# Mutating a nanobody against a tetratricopeptide repeat protein

The target is a tetratricopeptide repeat protein from Gammaproteobacteria.

Target sequence: FYRKGIGTDQNDDLAFEWCKKAANKGSESAQYALGNMYLNGVGVKQDISESQLWFKESCDNGFDFACSKVDKK

Starting nanobody, numbered sequentially: QVQLQESGGGLVQAGGSLRLSCAASGSTSRLFGMGWYRQAPGKLRELVAAIENKGLILYADSVKGRFTISRDNAKNTVYLQMNSLKAEDTAVYYCNALEVDPEGFRFYWGQGTQVTVSS

Structure prediction before any mutation:
């Protein structure tokens, strides 16, 4: 289950901008959000590999919601 | 359900200052951050500043050194202190908030407040 922001694709693009900047600066909650955005193609073209990288980064930074999303083999 | 209420906009001369406020109400327990975007006529909405629950702060390059974002956690309120205002800062300023939970995320927007910088 994924939850879009209010309204339009423009709002998705704005959410992606924020989450990308914050994720690159180490915010674990933004990293989790960014992982969801790549997983579901929200504000960015869907990219499962990128999603997994961000979920792992978020989990490694202590965000427990992300840890259940990391695909480990 | 989160509601955002902006205040503090208005008309100011170039070089002047304004302080914007945004109060969040409703179910605010899962907000991970709040911030400000702006949109000038004919332009796309752009991120101005954001502050996250653990204190991470972001600024657009065009406002660094002039704008300061801060937060009062007890009031679920963020502030944008805008100094050394320029005509290019003229825009509608929107408060926003990002909620995260196990199922995903949600983006909330205020109604906007006009900032007009006269020369």
């Amino acid at each position: 289950f994924y939850r879009k922001g209010i309204g339009t694709d423009q709002n998705d693009d704005l959410a992606f901008e924020w989450c990308k900047k914050a994720a690159n600066k180490g915010s674990e909650s933004a990293q989790y959000a960014l992982g969801n955005m790549y997983l579901n193609g929200v504000g960015v073209k869907q990219d499962i590999s990128e999603s997994q990288l961000w979920f792992k980064e978020s989990c490694d930074n202590g965000f427990d919601f992300a840890c259940s999303k990391v695909d480990k083999k | 359900q989160v509601q955002l209420q902006e205040s503090g906009g208005g008309l100011v001369q170039a070089g002047g200052s304004l302080r914007l406020s945004c109060a969040a109400s409703g179910s605010t327990s899962r907000l991970f951050g709040m911030g400000w975007y702006r949109q000038a006529p004919g332009k796309l909405r752009e991120l101005v500043a954001a502050i996250e629950n653990k204190g991470l702060i972001l600024y657009a390059d065009s406002v660094k050194g002039r704008f300061t974002i801060s937060r009062d956690n007890a009031k679920n309120t963020v502030y944008l202190q805008m100094n050394s205002l320029k005509a290019e800062d003229t825009a509608v300023y929107y408060c926003n908030a990002l909620e995260v939970d196990p199922e995903g995320f949600r983006f909330y927007w205020g109604q906007g407040t006009q900032v007009t910088v006269s020369s």

All structures and binding effects here are computed predictions, not measurements.

## F32L/G35R/G104N

For the F32L/G35R/G104N variant, we'd expect much weaker binding than the starting design's. Binder Phe32, in CDR1, originally packs against target Ser29 and Ala30, while the two glycines graze the target. No reliable complex emerges, so crowding where the glycines stood is only a possible explanation.

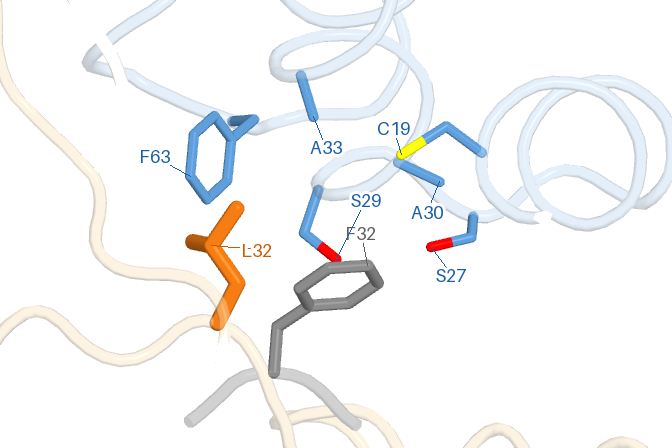
F32L near target Ser29 and Ala30, with the old side chain gray, the new one orange and target residues blue. These views use one predicted model apiece and draw its polar contacts as dashes; the description keeps to bonds found in a majority of the models.

## M34L/E103L/F107L

Once M34L/E103L/F107L is in the sequence, predicted affinity is about unchanged. In CDR3, Leu107 keeps phenylalanine's contact with target Ala15 but trades Trp18 for Asn11. The other two positions contribute little contact before or after, and the starting sequence remains the working design.

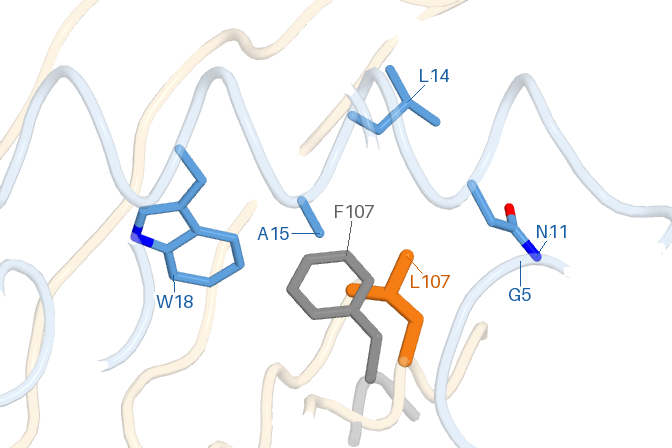
F107L beside target Asn11, Ala15 and Trp18.

## E52D/N53Y/V100A

Carrying E52D/N53Y/V100A, the binder improves in predicted binding and becomes the working design. In CDR2, Asn53 has no lasting contact, whereas Tyr53 hydrogen-bonds to target Glu28 and packs against Glu28, Ser29 and Phe63. Asp52 keeps the bond to target Ser27, despite lying near the like-charged Glu28.

In CDR3, Ala100 adds target Phe63 and Phe65 to valine's contact with target Tyr32. A smaller side chain may let these rings approach, though no mutation's share is isolated.

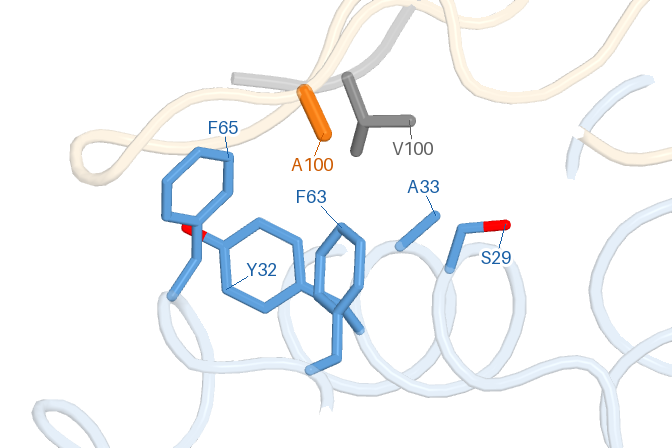
V100A among target Tyr32, Phe63 and Phe65.

## L56E/G104F/F105W

In silico, L56E/G104F/F105W should sharply lower affinity. In the working design, Leu56 lies on target residues 25 to 27, Gly104 bonds through its backbone to target Tyr32, and Phe105 covers target Ala33, Asn36 and Met37. No dependable pose is found, perhaps because the added rings overfill the space around CDR3.

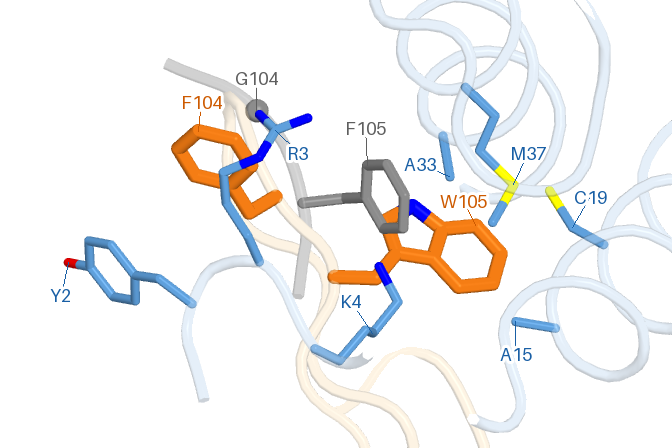
F105W and G104F, with target residues including Ala33 and Met37.

## Y53R/L56H/G104D

We'd expect the Y53R/L56H/G104D variant to bind far more weakly than the working design. Arginine could in principle pair with target Glu28, but it removes the binder's ring from target Phe63. Positions 56 and 104 also become more polar, and without a credible complex the cause stays open.

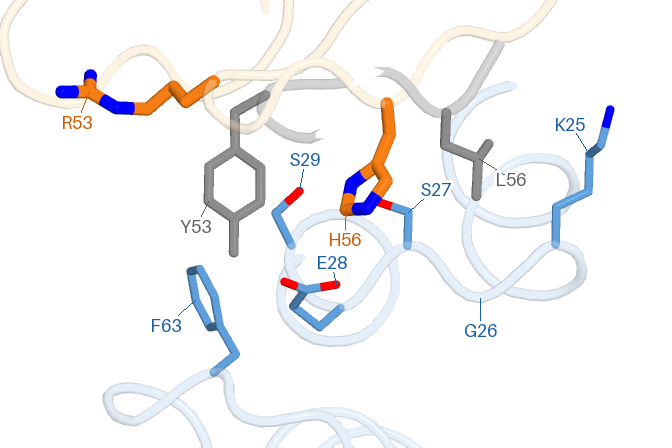
L56H and Y53R near target Lys25, Glu28 and Phe63.

## F32M/D52E/R106M

With F32M/D52E/R106M in place, predicted affinity is much lower. Binder Met32 still touches target Ser29 but loses phenylalanine's contacts with Phe63 and Phe65. Glu52 keeps the bond to target Ser27, yet neighboring Tyr53 lets go of Glu28 and Ser29. Met106 gains target Arg3 and Lys4, which apparently does not compensate.

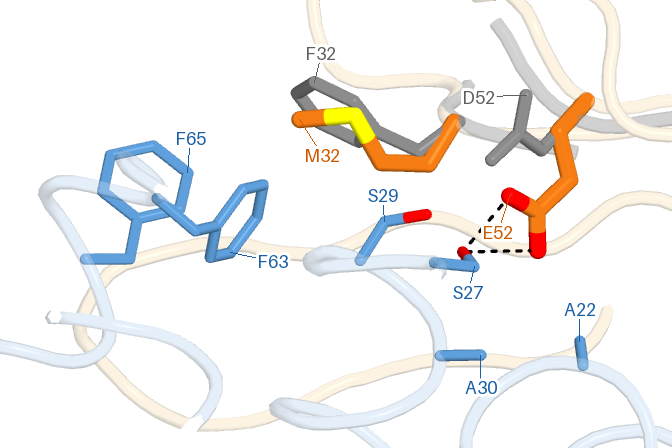
F32M and D52E near target Ser27, Ser29, Phe63 and Phe65.

## F32Y/L56V/F105N

Carrying F32Y/L56V/F105N, the binder is predicted to bind better, and all three mutations join the working design. Binder Tyr32 preserves the ring contacts with target Phe63 and Phe65. The shorter Val56 packs only on target Ser27, while adjacent Ile57 gains a backbone hydrogen bond to Lys25.

Asn105 gives up target Met37, touches target Tyr32 and Ala33, and hydrogen-bonds to Asn36. Pairing two amides plausibly suits this spot, although the gain belongs to the set.

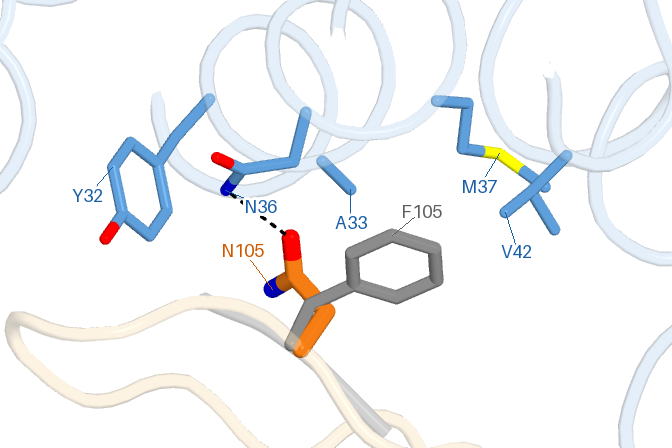
F105N beside target Tyr32, Ala33 and Asn36.

## D52N/N96Q/A100E

In silico, D52N/N96Q/A100E should greatly reduce affinity, and no convincing pose remains. Asn52 removes a charge near target Glu28, and Gln96 lengthens a side chain resting on target Trp18. Glu100 is a likely liability, since it puts a carboxylate where alanine nestles among three target rings.

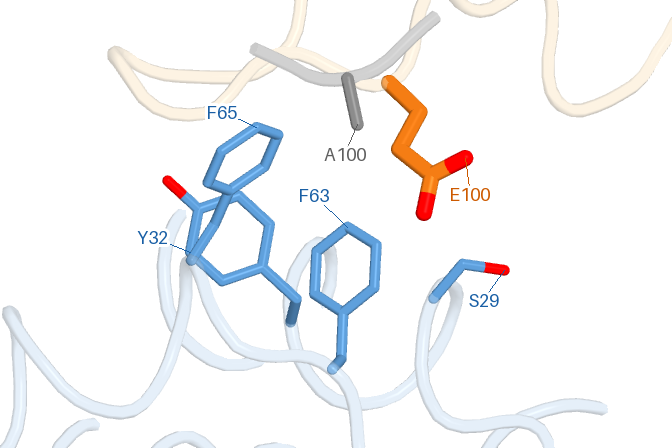
A100E near target Tyr32, Phe63 and Phe65.

## Y32V/Y53M/K54R

For the Y32V/Y53M/K54R variant, we'd expect much weaker binding. Arg54 preserves lysine's salt bridge to target Glu28, but Val32 no longer reaches Phe63 or Phe65, and Met53 makes no lasting contact. The binder shifts, and its framework Tyr37 loses a hydrogen bond to target Leu14. Both lost rings may have helped fix its orientation.

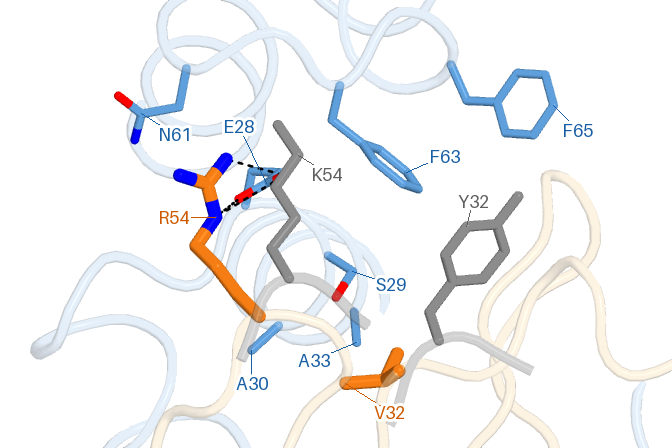
Y32V and K54R near target Glu28, Ser29, Phe63 and Phe65.

## L58I/G104E/F107Y

Once L58I/G104E/F107Y is introduced, predicted affinity falls steeply. In CDR2, Ile58 trades target Lys25 for Trp18, while in CDR3 Glu104 only grazes the surface. Tyr107 loses phenylalanine's packing on target Ala15, Trp18 and Cys19, possibly because its hydroxyl is hard to accommodate on this nonpolar patch.

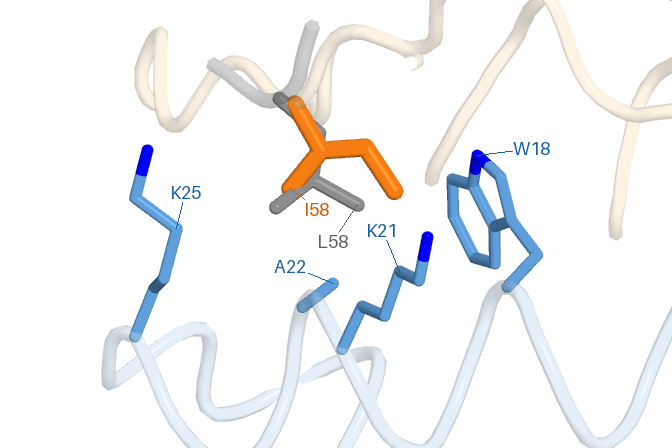
L58I beside target Trp18, Lys21, Ala22 and Lys25.

## D101E/P102A/N105L

Carrying D101E/P102A/N105L, the binder is severely impaired in predicted binding. Glu101 keeps its backbone bond to target Tyr32, but Ala102 loses the one proline makes. Leu105 touches target Asn36 without hydrogen-bonding to it. Losing these bonds, along with proline's rigidity, may loosen CDR3.

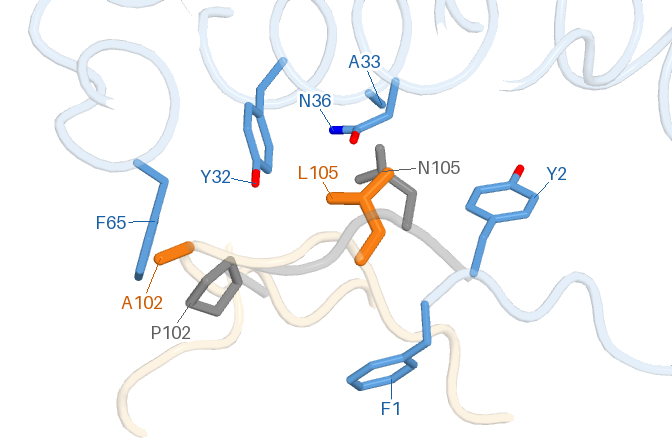
N105L and P102A near target Tyr32, Asn36 and Phe65.

## L31I/L58T/G104S

In silico, L31I/L58T/G104S should raise affinity, and it becomes the working design. Position 31 has no lasting contact either way, and Thr58 keeps only target Lys21 of leucine's partners. Ser104 makes a backbone hydrogen bond to target Tyr32, which glycine by now only grazes. Serine may steady the loop with little added bulk, though its effect is not isolated.

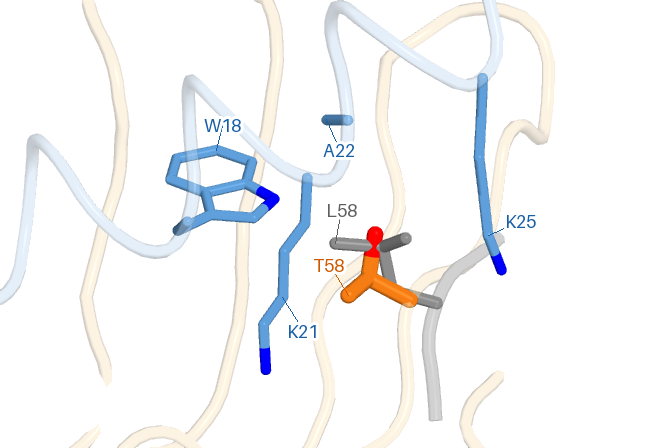
L58T beside target Lys21, Ala22 and Lys25.

## A50G/Y53D/A100E

For the A50G/Y53D/A100E variant, we'd expect far weaker binding than the working design's. Gly50 removes a methyl group from target Trp18, Asp53 places negative charge by target Glu28, and Glu100 again brings charge to the aromatic cluster. Any of these could explain why no reliable complex forms.

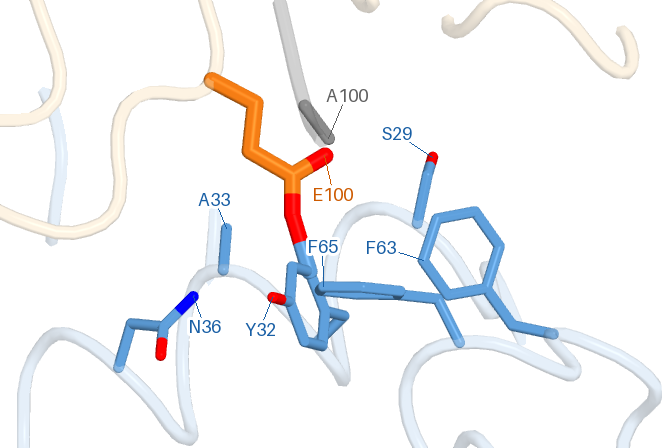
A100E facing target Tyr32, Phe63 and Phe65.

## G33A/Y53F/S104T

With G33A/Y53F/S104T in the sequence, predicted affinity is much lower and the pose is uncertain. Phe53 lacks the hydroxyl available for bonding to target Glu28. Ala33 and Thr104 each add a methyl group, near target Trp18 and Tyr32 respectively, so even these small changes may disturb a close fit.

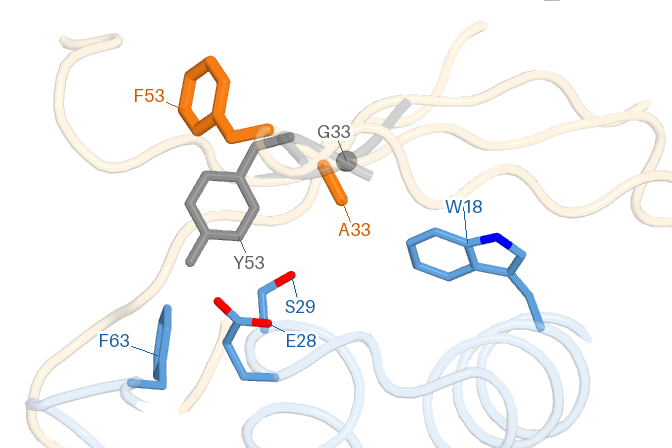
Y53F and G33A near target Glu28, Phe63 and Trp18.

## R30V/K54N/N105D

Carrying R30V/K54N/N105D, the binder is predicted to bind far less well, with no trustworthy pose. Arg30 only brushes target Phe65, but Lys54 supplies a salt bridge to Glu28 that asparagine cannot. Asp105 also removes a hydrogen-bond donor beside target Asn36, another possible cost.

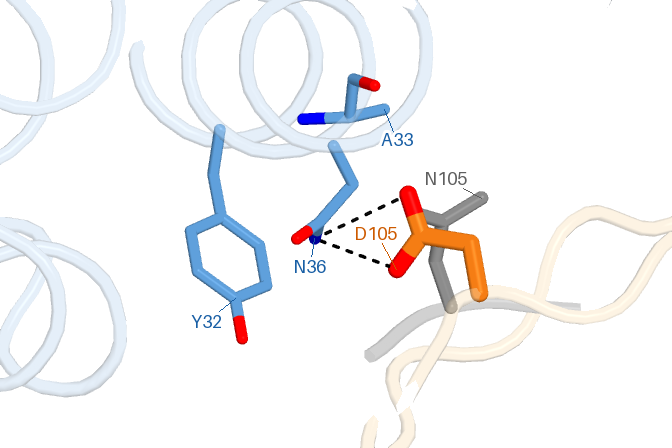
N105D beside target Tyr32, Ala33 and Asn36.

## D52N/N96I/R106I

In silico, D52N/N96I/R106I should lower affinity substantially, leaving no reliable complex. Asp52 bonds to target Ser27, as asparagine could too, while Asn96 and Arg106 hardly touch the target. The contacts do not explain this result.

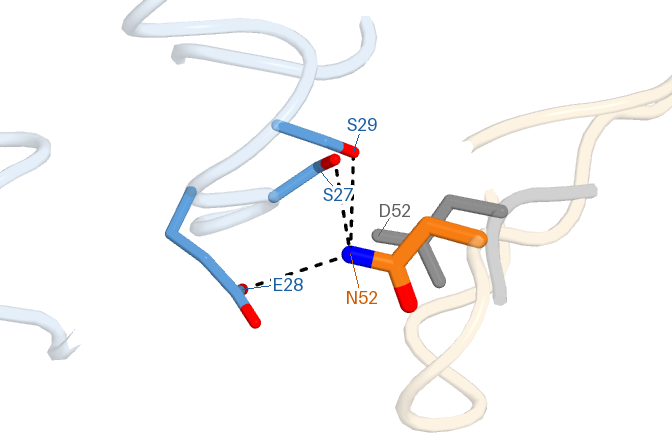
D52N near target Ser27, Glu28 and Ser29.

## G33K/N96Y/F107L

We'd expect the G33K/N96Y/F107L variant to bind much more weakly, and its placement is uncertain. Leu107 replaces the ring on target Ala15, Trp18 and Cys19, but appeared earlier without a net penalty. Suspicion therefore falls on Lys33 and Tyr96, both bulky replacements beside target Trp18.

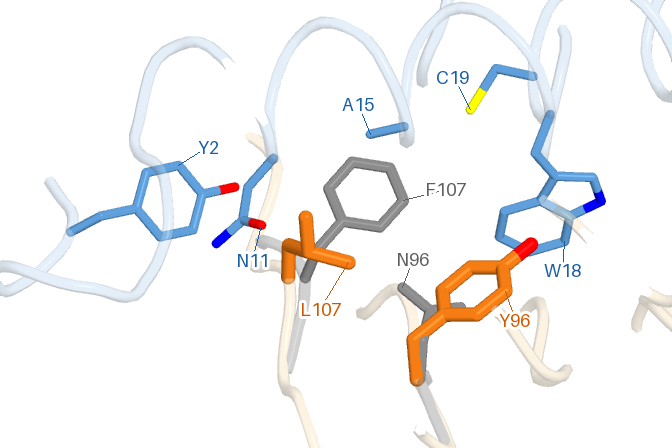
F107L and N96Y near target Ala15 and Trp18, with the variant overlaid on the earlier design's pose.

## D52S/L98H/E103D

Once D52S/L98H/E103D is in the sequence, predicted affinity drops sharply, with no credible pose. In CDR3, His98 puts a polar ring where leucine fits against target Trp18, Ser29 and Ala33. The shorter Ser52 and Asp103 might also disturb the bond to target Ser27 and the backbone bond to Lys69, respectively.

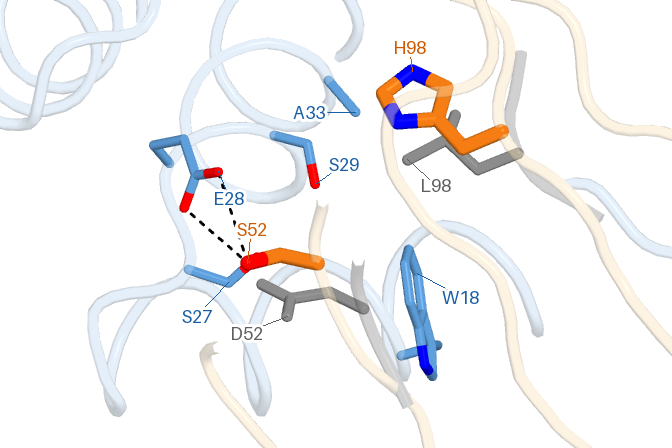
L98H and D52S near target Trp18, Ser27 and Ala33.

## Y53D/V56N/L98F

Carrying Y53D/V56N/L98F, the binder is greatly impaired in predicted binding and again lacks a dependable pose. Asp53 may repel target Glu28, and Asn56 replaces valine's nonpolar contact with Lys25 and Ser27. Phe98, like histidine, may be the wrong shape for leucine's space beside target Trp18.

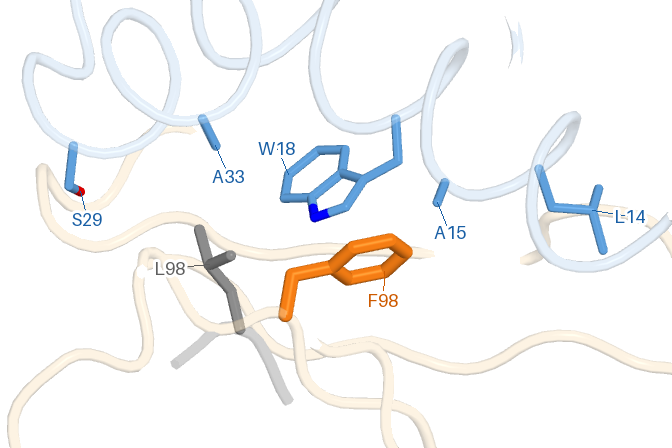
L98F among target Trp18, Ser29 and Ala33.

## What this target wants from a binder

The best design combines E52D/N53Y/V100A, F32Y/L56V/F105N and L31I/L58T/G104S. It has a confidently modelled interface and is predicted to bind far better than the starting nanobody.

Final sequence: QVQLQESGGGLVQAGGSLRLSCAASGSTSRIYGMGWYRQAPGKLRELVAAIDYKGVITYADSVKGRFTISRDNAKNTVYLQMNSLKAEDTAVYYCNALEADPESNRFYWGQGTQVTVSS

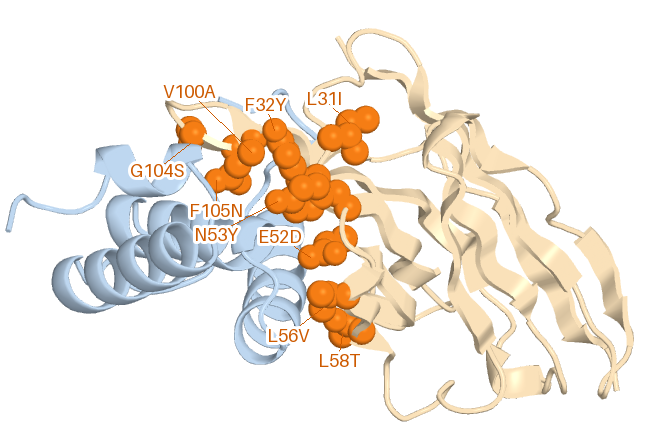
The final complex, with the target pale blue, the binder pale orange and side chains that differ from the start as orange spheres.

The predictions favor aromatic rings at binder positions 32 and 53, with a small alanine at 100, around target Phe63 and Phe65. In CDR2, they favor Asp52 bonding to target Ser27, and Tyr53 and Lys54 engaging Glu28. In CDR3, they favor Pro102 and Ser104 making backbone bonds to target Tyr32, with Asn105 paired to Asn36.

Around target Trp18, they favor nonpolar packing from binder Leu47, Ala50, Leu98 and Phe107, while framework Tyr37, Arg45 and Trp109 hold target Leu14.

The predictions disfavor acidic residues at binder positions 53 and 100, loss of the ring at 32, anything larger than serine at 104, and added bulk at 33, 35, 96 or 98 near target Trp18. Because every variant changes three residues, each preference is an inference from combinations.